The binder, a nanobody, covers a patch of strand, helix and loop on an Mth938-like domain-containing protein from Chromatiaceae, where charged side chains lie beside hydrophobic ones. All structures and outcomes here are computed predictions, untested by experiment.

Target: MKFSEILDPKALRIEAYDADHFRISGQVFAHAVLLLPPAEVQPWRSGPASTITGADLEPLFNARPQVILIGTGANHCMPPPSLMAAATERGIGIEWMRTGAACRTYNLLASEGRRVATGLLLEHD

Starting binder: QVQLVESGGGLVQPGGSLRLSCAASGFISALRGMAWFRQAPGKEREGVSWLRLSTGATTYVDSVKDRFTISRHNANNTVYLQMNMLKPEDTAIYYCAASESSVGRFNKEIYDYWGQGTQVTVSS

Backbone model:
Amino acid sequence: MKFSEILDPKALRIEAYDADHFRISGQVFAHAVLLLPPAEVQPWRSGPASTITGADLEPLFNARPQVILIGTGANHCMPPPSLMAAATERGIGIEWMRTGAACRTYNLLASEGRRVATGLLLEHD
Amino acid sequence: QVQLVESGGGLVQPGGSLRLSCAASGFISALRGMAWFRQAPGKEREGVSWLRLSTGATTYVDSVKDRFTISRHNANNTVYLQMNMLKPEDTAIYYCAASESSVGRFNKEIYDYWGQGTQVTVSS
């Protein structure tokens, strides 16, 4: 999957993804990733979206973004109410969607200069 | 796994009205935004109207503002586009689109699901 050019060249850009990899700002990652503002990419976690915990979200909360995107892999996953509440308590928007949708949404928000953080599972997870 | 089926297109005279329907089925609980796009012959597909499913907030392209109304009936998972005061320049194939994202409005890239389109023709 390839995406349109991002208008803000200083932001991270998700250039492509498939079942096994992300290409982000010229680098290839073969695992789930965190994209943290302003331009940091880290390894995230293993396992399916149904096993995401509060600890998994801590790096995202600590980045103090306006919005968090959770990319749940190839299948939609219902967000746990406790994790939604944790974001609400911090005044941080959080949205759960399949990884492809999260990648497209991340690129759009980042290109608009929004302070966005995302955790992305690979589609095979 | 969302399917969108448009209906309600047809031939109408200038000044007339049509109501388009978009019936959504499948895993619709993941949807956050729905929109109507249109594509006139020889032109790029452009956004017409957008609806945020969580709040009911709407947006319209300037050329249809005050003439078109997007709405939703939750009981049957259907989104409508009421088109009044139709003009020949409204002639196009109209597409329903849906996204798991609550942003992006008229950015085509964020829409995961598209209907097959329904033809609207406005001519005397």
């Amino acid at each position: 999957m390839k995406f349109s050019e991002i208008l803000d060249p200083k932001a991270l850009r998700i250039e492509a993804y498939d079942a096994d990899h992300f290409r982000i700002s010229g680098q290839v990652f073969a695992h789930a990733v965190l994209l943290l503002p302003p331009a940091e990419v880290q390894p995230w976690r293993s396992g399916p979206a149904s096993t995401i915990t509060g600890a998994d979200l801590e790096p995202l909360f600590n980045a103090r973004p306006q919005v968090i995107l959770i990319g749940t892999g190839a299948n939609h996953c219902m967000p746990p109410p406790s994790l939604m509440a944790a974001a609400t308590e911090r005044g941080i928007g959080i949205e759960w969607m399949r990884t492809g949708a999260a990648c497209r949404t991340y690129n759009l928000l980042a290109s608009e200069g929004r302070r966005v953080a995302t955790g992305l599972l690979l589609e095979h997870d | 796994q969302v399917q969108l089926v448009e209906s309600g297109g047809g031939l109408v005279q200038p000044g007339g009205s049509l109501r388009l329907s978009c019936a959504a089925s499948g895993f619709i609980s993941a949807l956050r935004g729905m929109a109507w796009f249109r594509q006139a012959p020889g032109k790029e597909r452009e956004g017409v109207s957008w609806l945020r499913l969580s709040t009911g907030a709407t947006t319209y392209v300037d050329s249809v503002k005050d003439r078109f109304t997007i709405s939703r009936h939750n009981a049957n998972n259907t989104v409508y586009l009421q088109m009044n005061m139709l003009k020949p320049e409204d002639t196009a194939i109209y597409y329903c689109a849906a996204s798991e994202s609550s942003v992006g409005r008229f950015n085509k890239e964020i829409y995961d699901y598209w209907g097959q389109g329904t033809q609207v023709t406005v001519s005397s």

Numbering runs sequentially along each chain, not by an antibody scheme, and residues are the binder's unless marked as the target's. Each design is built on and compared with the reference, the best design so far.

## Design 1: A30M+T55D+K108L

A30 in CDR1 rests against target H76, while T55 in CDR2 and K108 in CDR3 make no lasting contact. Is A30M+T55D+K108L an improvement over the starting binder?

Result: Yes, a predicted improvement, and all three mutations are kept. M30 still meets target H76, D55 and L108 stay out of contact, and S102 gains a backbone hydrogen bond to target E95. No single mutation can be credited.

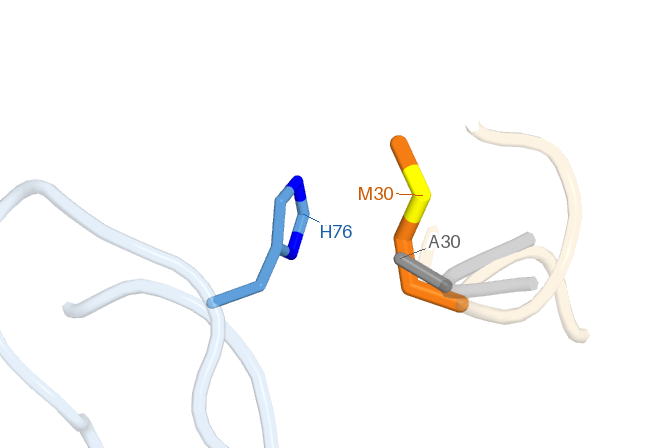
A30M beside target H76, with the old side chain gray, the new one orange and target residues blue. Only one of the repeated predictions is pictured each time, with dashes for its possible hydrogen bonds; the text goes by what most predictions agree on, which may be fewer bonds.

## Design 2: S102R

S102 in CDR3 hydrogen-bonds to target E95 through both backbone and side chain. Is it true that S102R would leave binding unaffected?

Result: No, predicted binding drops. Arginine forms a salt bridge with target E95, but the original hydrogen bonds go and nearby packing shifts. Pairing charges apparently cannot replace serine's close fit.

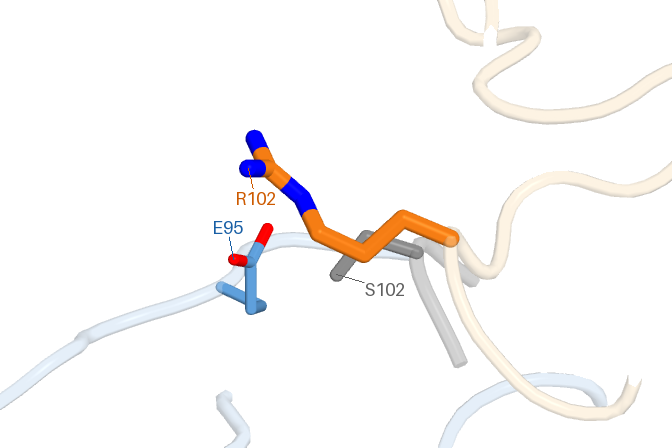
S102R beside target E95.

## Design 3: M30I+R105P

M30 lies against target H76, and R105 in CDR3 has no stable contact. Would M30I+R105P hurt binding?

Result: Yes, it's predicted to hurt. The binder cannot be placed reliably, so contacts offer no explanation. Proline may distort CDR3, though either mutation could be responsible.

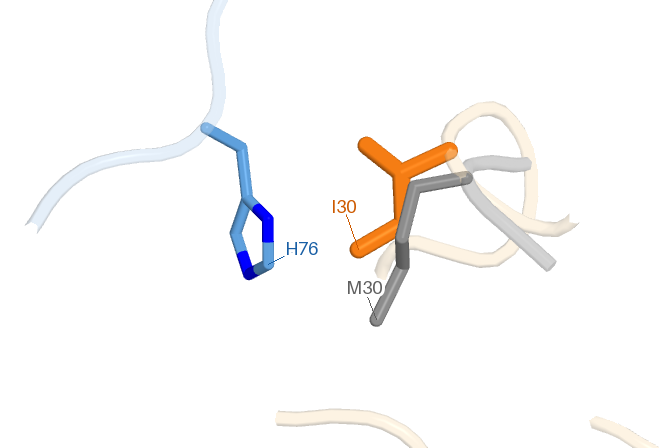
M30I beside target H76.

## Design 4: S101R

S101 in CDR3 only grazes target E95, M97 and T105. What is the expected effect of S101R?

Result: It is expected to diminish binding sharply. No dependable binding arrangement emerges, perhaps because arginine is too long for this space.

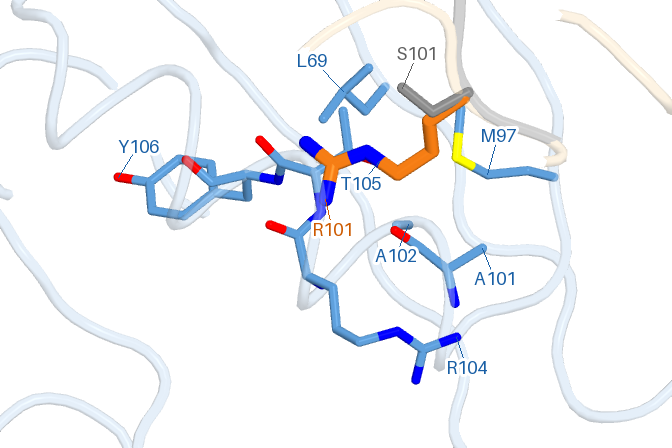
S101R laid onto the reference's pose, near target M97, A101, R104 and T105.

## Design 5: E100S+N107F

In CDR3, E100 contacts target M97, R98 and A101, with a salt bridge to that arginine and a hydrogen bond to its backbone. N107 leans on target L108. Does binding rise after E100S+N107F?

Result: No, predicted binding falls steeply, and the binder's placement becomes uncertain. Losing glutamate's interactions is a plausible cause, but the bulky phenylalanine may contribute.

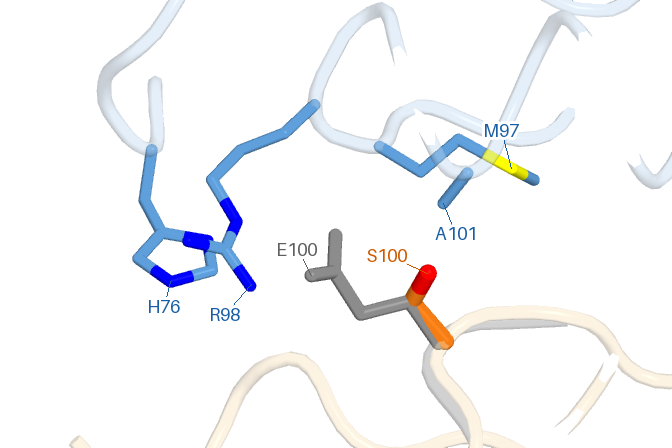
E100S laid onto the reference's pose, near target H76, M97, R98 and A101.

## Design 6: V103Y

V103 in CDR3 touches L109 on a target helix. Suppose we swap in V103Y: would that be an upgrade?

Result: Yes, a large predicted upgrade, and the new reference. Y103 contacts target V67, E95, T105 and L109, probably filling space between strand and helix. R32 now reaches target E95 and the backbone of target W96, and E100 meets target H76.

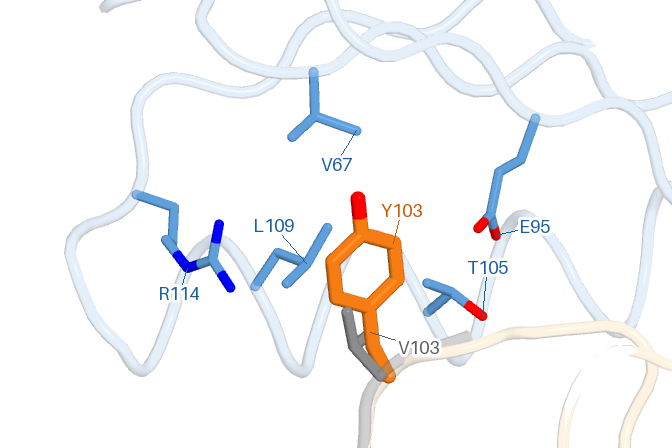
V103Y among target V67, E95, T105, L109 and R114.

## Design 7: S102N

S102 still holds target E95 by backbone and side chain. Does S102N improve on the reference?

Result: No, it's a big step backward in predicted binding. Asparagine hydrogen-bonds to target E95, but the backbone bond disappears, along with R32's contacts and some E100 packing. As with arginine, extra size seems to spoil the geometry.

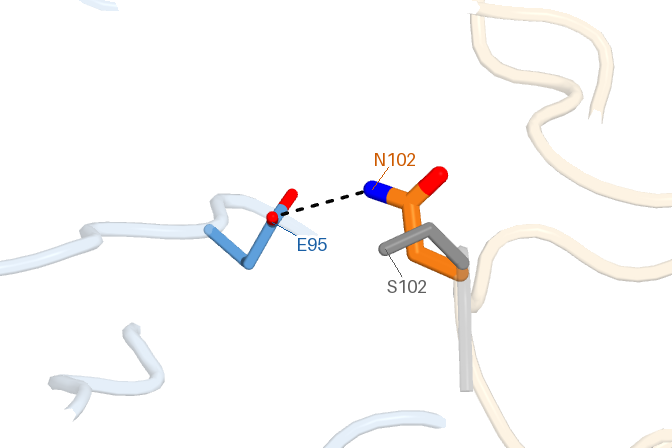
S102N beside target E95.

## Design 8: F27L+I110M

F27 in CDR1 touches target H76, and I110 in CDR3 lies along target R104, T105 and L108. Would F27L+I110M leave binding unaffected?

Result: Yes, predicted binding is essentially unaffected, and neither mutation is kept. Both replacements retain the same partners, suggesting some freedom in hydrophobic shape.

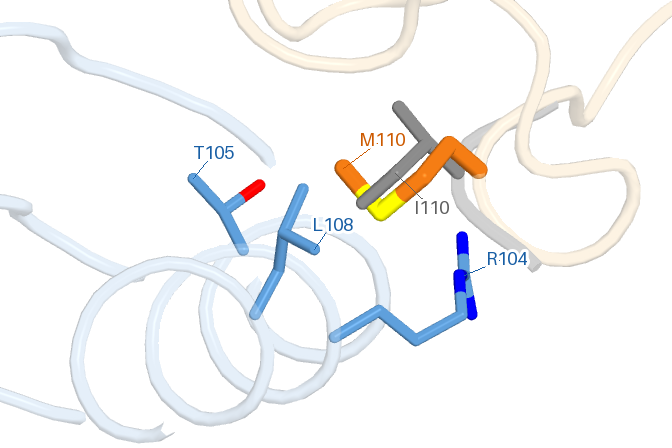
I110M beside target R104, T105 and L108.

## Design 9: S101N

In the current reference, S101 sits against target M97 and T105, hydrogen-bonding to the latter. Would S101N hurt binding?

Result: Yes, it's predicted to hurt badly. Asparagine preserves those contacts, but R32 loses its own and E100 stops packing against target R98. A larger residue here may displace its neighbors.

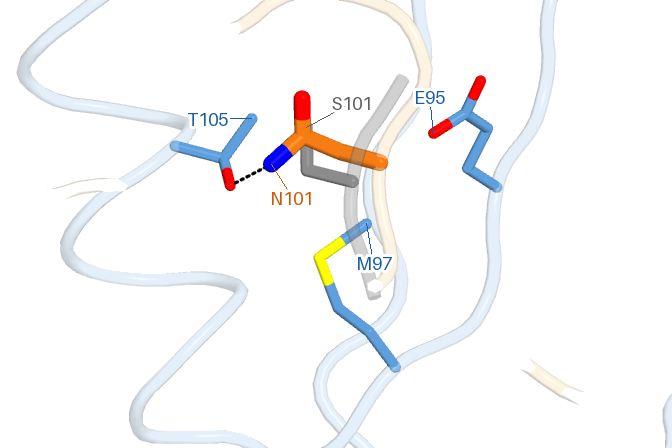
S101N beside target E95, M97 and T105.

## Design 10: R32F+D112N

R32 in CDR1 touches target E95 and hydrogen-bonds to the backbone of target W96. D112 in CDR3 forms a salt bridge with target R104. What should we expect from R32F+D112N?

Result: Binding is expected to diminish greatly. F32 merely brushes target W96, N112 scarcely reaches target R104, and E100 leaves target H76. The lost salt bridge may matter, but its effect is not isolated.

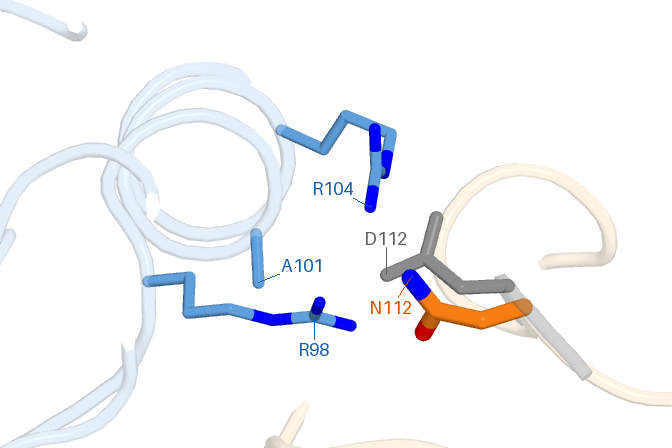
D112N near target R98, A101 and R104.

## Design 11: F27L+N107A

F27 contacts target H76, and N107 contacts target L108. Does binding rise after F27L+N107A?

Result: Yes, predicted binding rises, and both mutations carry forward. L27 has no steady partner here, while A107 stays against target L108. Alanine may suit that leucine better than a polar amide does. F27L's earlier appearance in a neutral pair supports this reading without proving it.

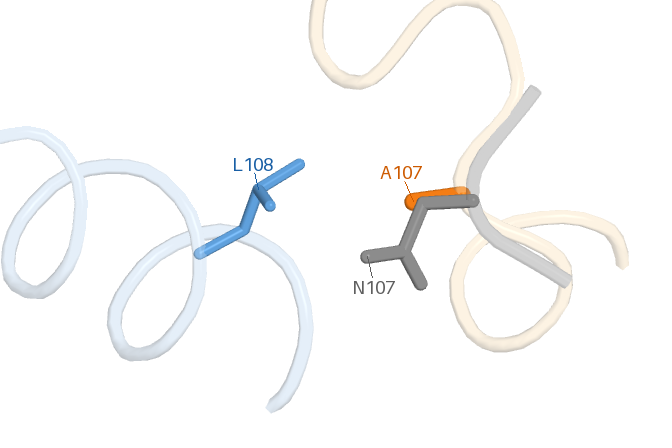
N107A beside target L108.

## Design 12: S99A

S99 in CDR3 makes no consistent target contact. Would swapping in S99A be an upgrade?

Result: No, the prediction is more of a wash, and serine stays. Alanine also lacks a partner, and a new hydrogen bond from S101 to target E95 brings no evident benefit.

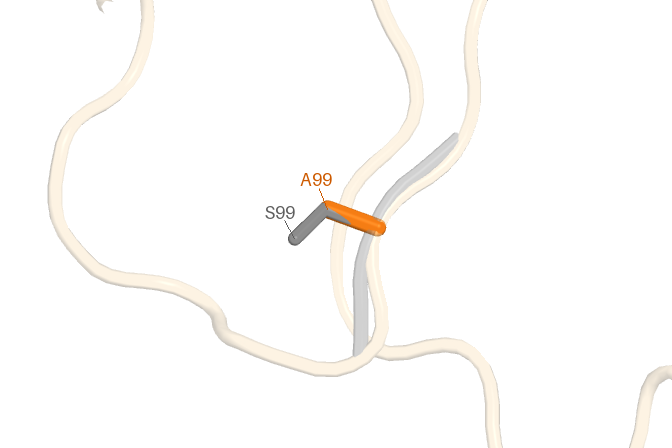
S99A, with no target residue close enough to draw.

## Design 13: Y103F

Y103 nestles among target V67, E95, T105 and L109. Is Y103F an improvement over the reference?

Result: No, it's predicted to be on par, so tyrosine remains. Phenylalanine keeps the same contacts, suggesting the hydroxyl is dispensable.

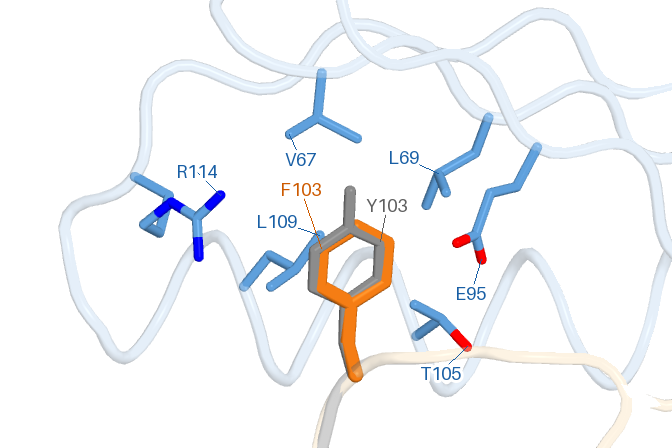
Y103F among target V67, E95, T105 and L109.

## Design 14: Y113F

Y113 in CDR3 hydrogen-bonds to target R98. Is it true that Y113F would leave binding unaffected?

Result: No, predicted binding rises, and Y113F joins the reference. F113 only skims target R98, but M30 now packs against that arginine and S101 hydrogen-bonds to target E95. Removing the hydroxyl may let the surrounding interface settle better.

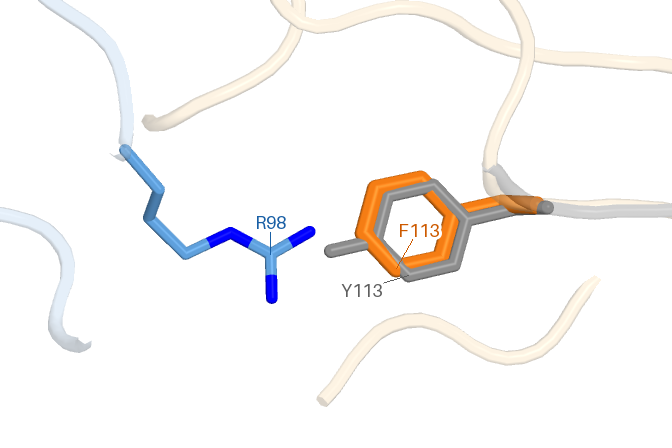
Y113F beside target R98.

## Design 15: R32M

R32 still contacts target E95 and the backbone of target W96. Would R32M hurt binding?

Result: No, no real effect is predicted, and the reference stands. Methionine makes only glancing contact with target E95, so arginine's interactions seem to contribute little.

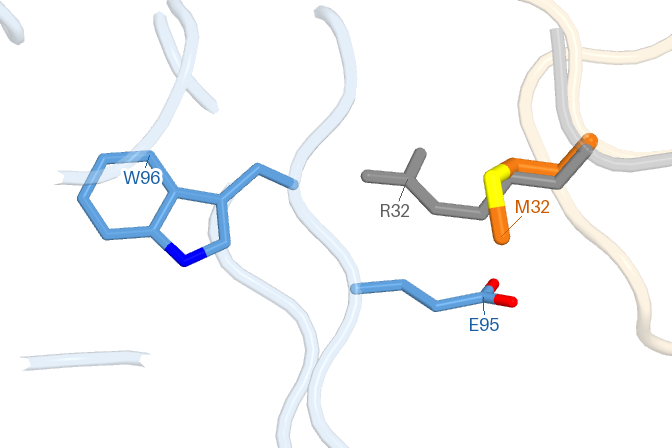
R32M near target E95 and W96.

## Design 16: R32S+F113D

R32 engages target E95 and W96, while F113 lightly touches target R98. What is the expected effect of R32S+F113D?

Result: It is expected to diminish binding. S32 hardly reaches target E95, D113 finds no stable partner, and D112 loses a salt bridge to target R98. An adjacent acid may disturb D112, although serine could share the blame.

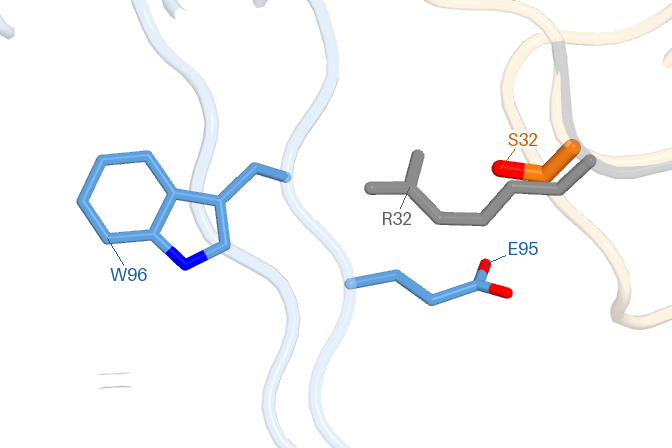
R32S near target E95 and W96.

## Design 17: Y103L

Y103 spans target V67, E95, T105 and L109. Does binding rise after Y103L?

Result: No, predicted binding stays flat, and tyrosine is retained. Leucine keeps only target E95 and L109, R32's contacts vanish, and I110 gains target T105. Reaching farther than valine may matter more than having a ring.

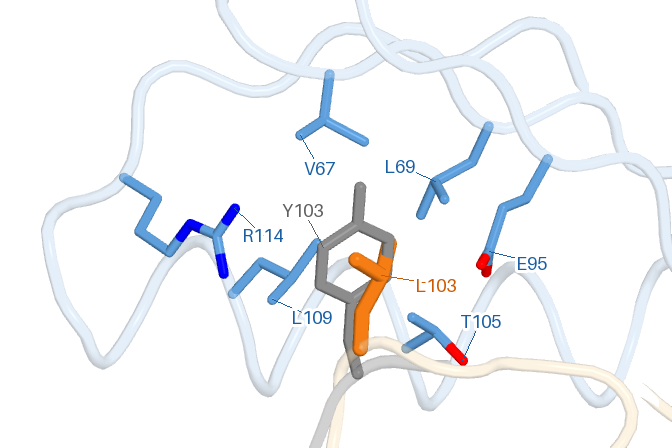
Y103L among target V67, E95, T105 and L109.

## What this target wants

The best is design 14, predicted to bind far better than the start. It carries F27L+A30M+T55D+V103Y+N107A+K108L+Y113F.

Final binder: QVQLVESGGGLVQPGGSLRLSCAASGLISMLRGMAWFRQAPGKEREGVSWLRLSDGATTYVDSVKDRFTISRHNANNTVYLQMNMLKPEDTAIYYCAASESSYGRFALEIYDFWGQGTQVTVSS

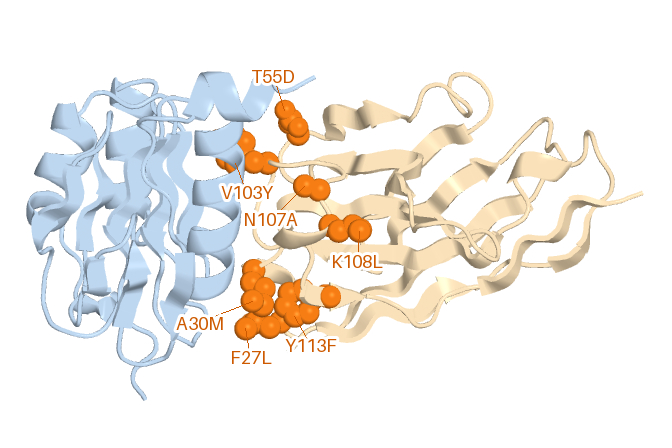
The final complex, with the target pale blue, the binder pale orange and side chains that differ from the start as orange spheres.

The predictions favor an interface carried by CDR3. They prefer small serines at 101 and 102, beside target M97 and E95, and a hydrophobic side chain larger than valine at 103, against target L109. Tyrosine, phenylalanine and leucine all serve there. At 113, phenylalanine is favored over tyrosine.

Less certainly, because the evidence comes from combined mutations, they favor acidic E100 and D112 facing target R98 and R104, alanine at 107 against target L108, and methionine at 30 near target H76. Positions 27, 32, 99 and 110 appear to tolerate some change.

The predictions argue most clearly against enlarging 101 or 102, even to gain a salt bridge. Removing the acids, or placing proline at 105 or aspartate at 113, also looks risky.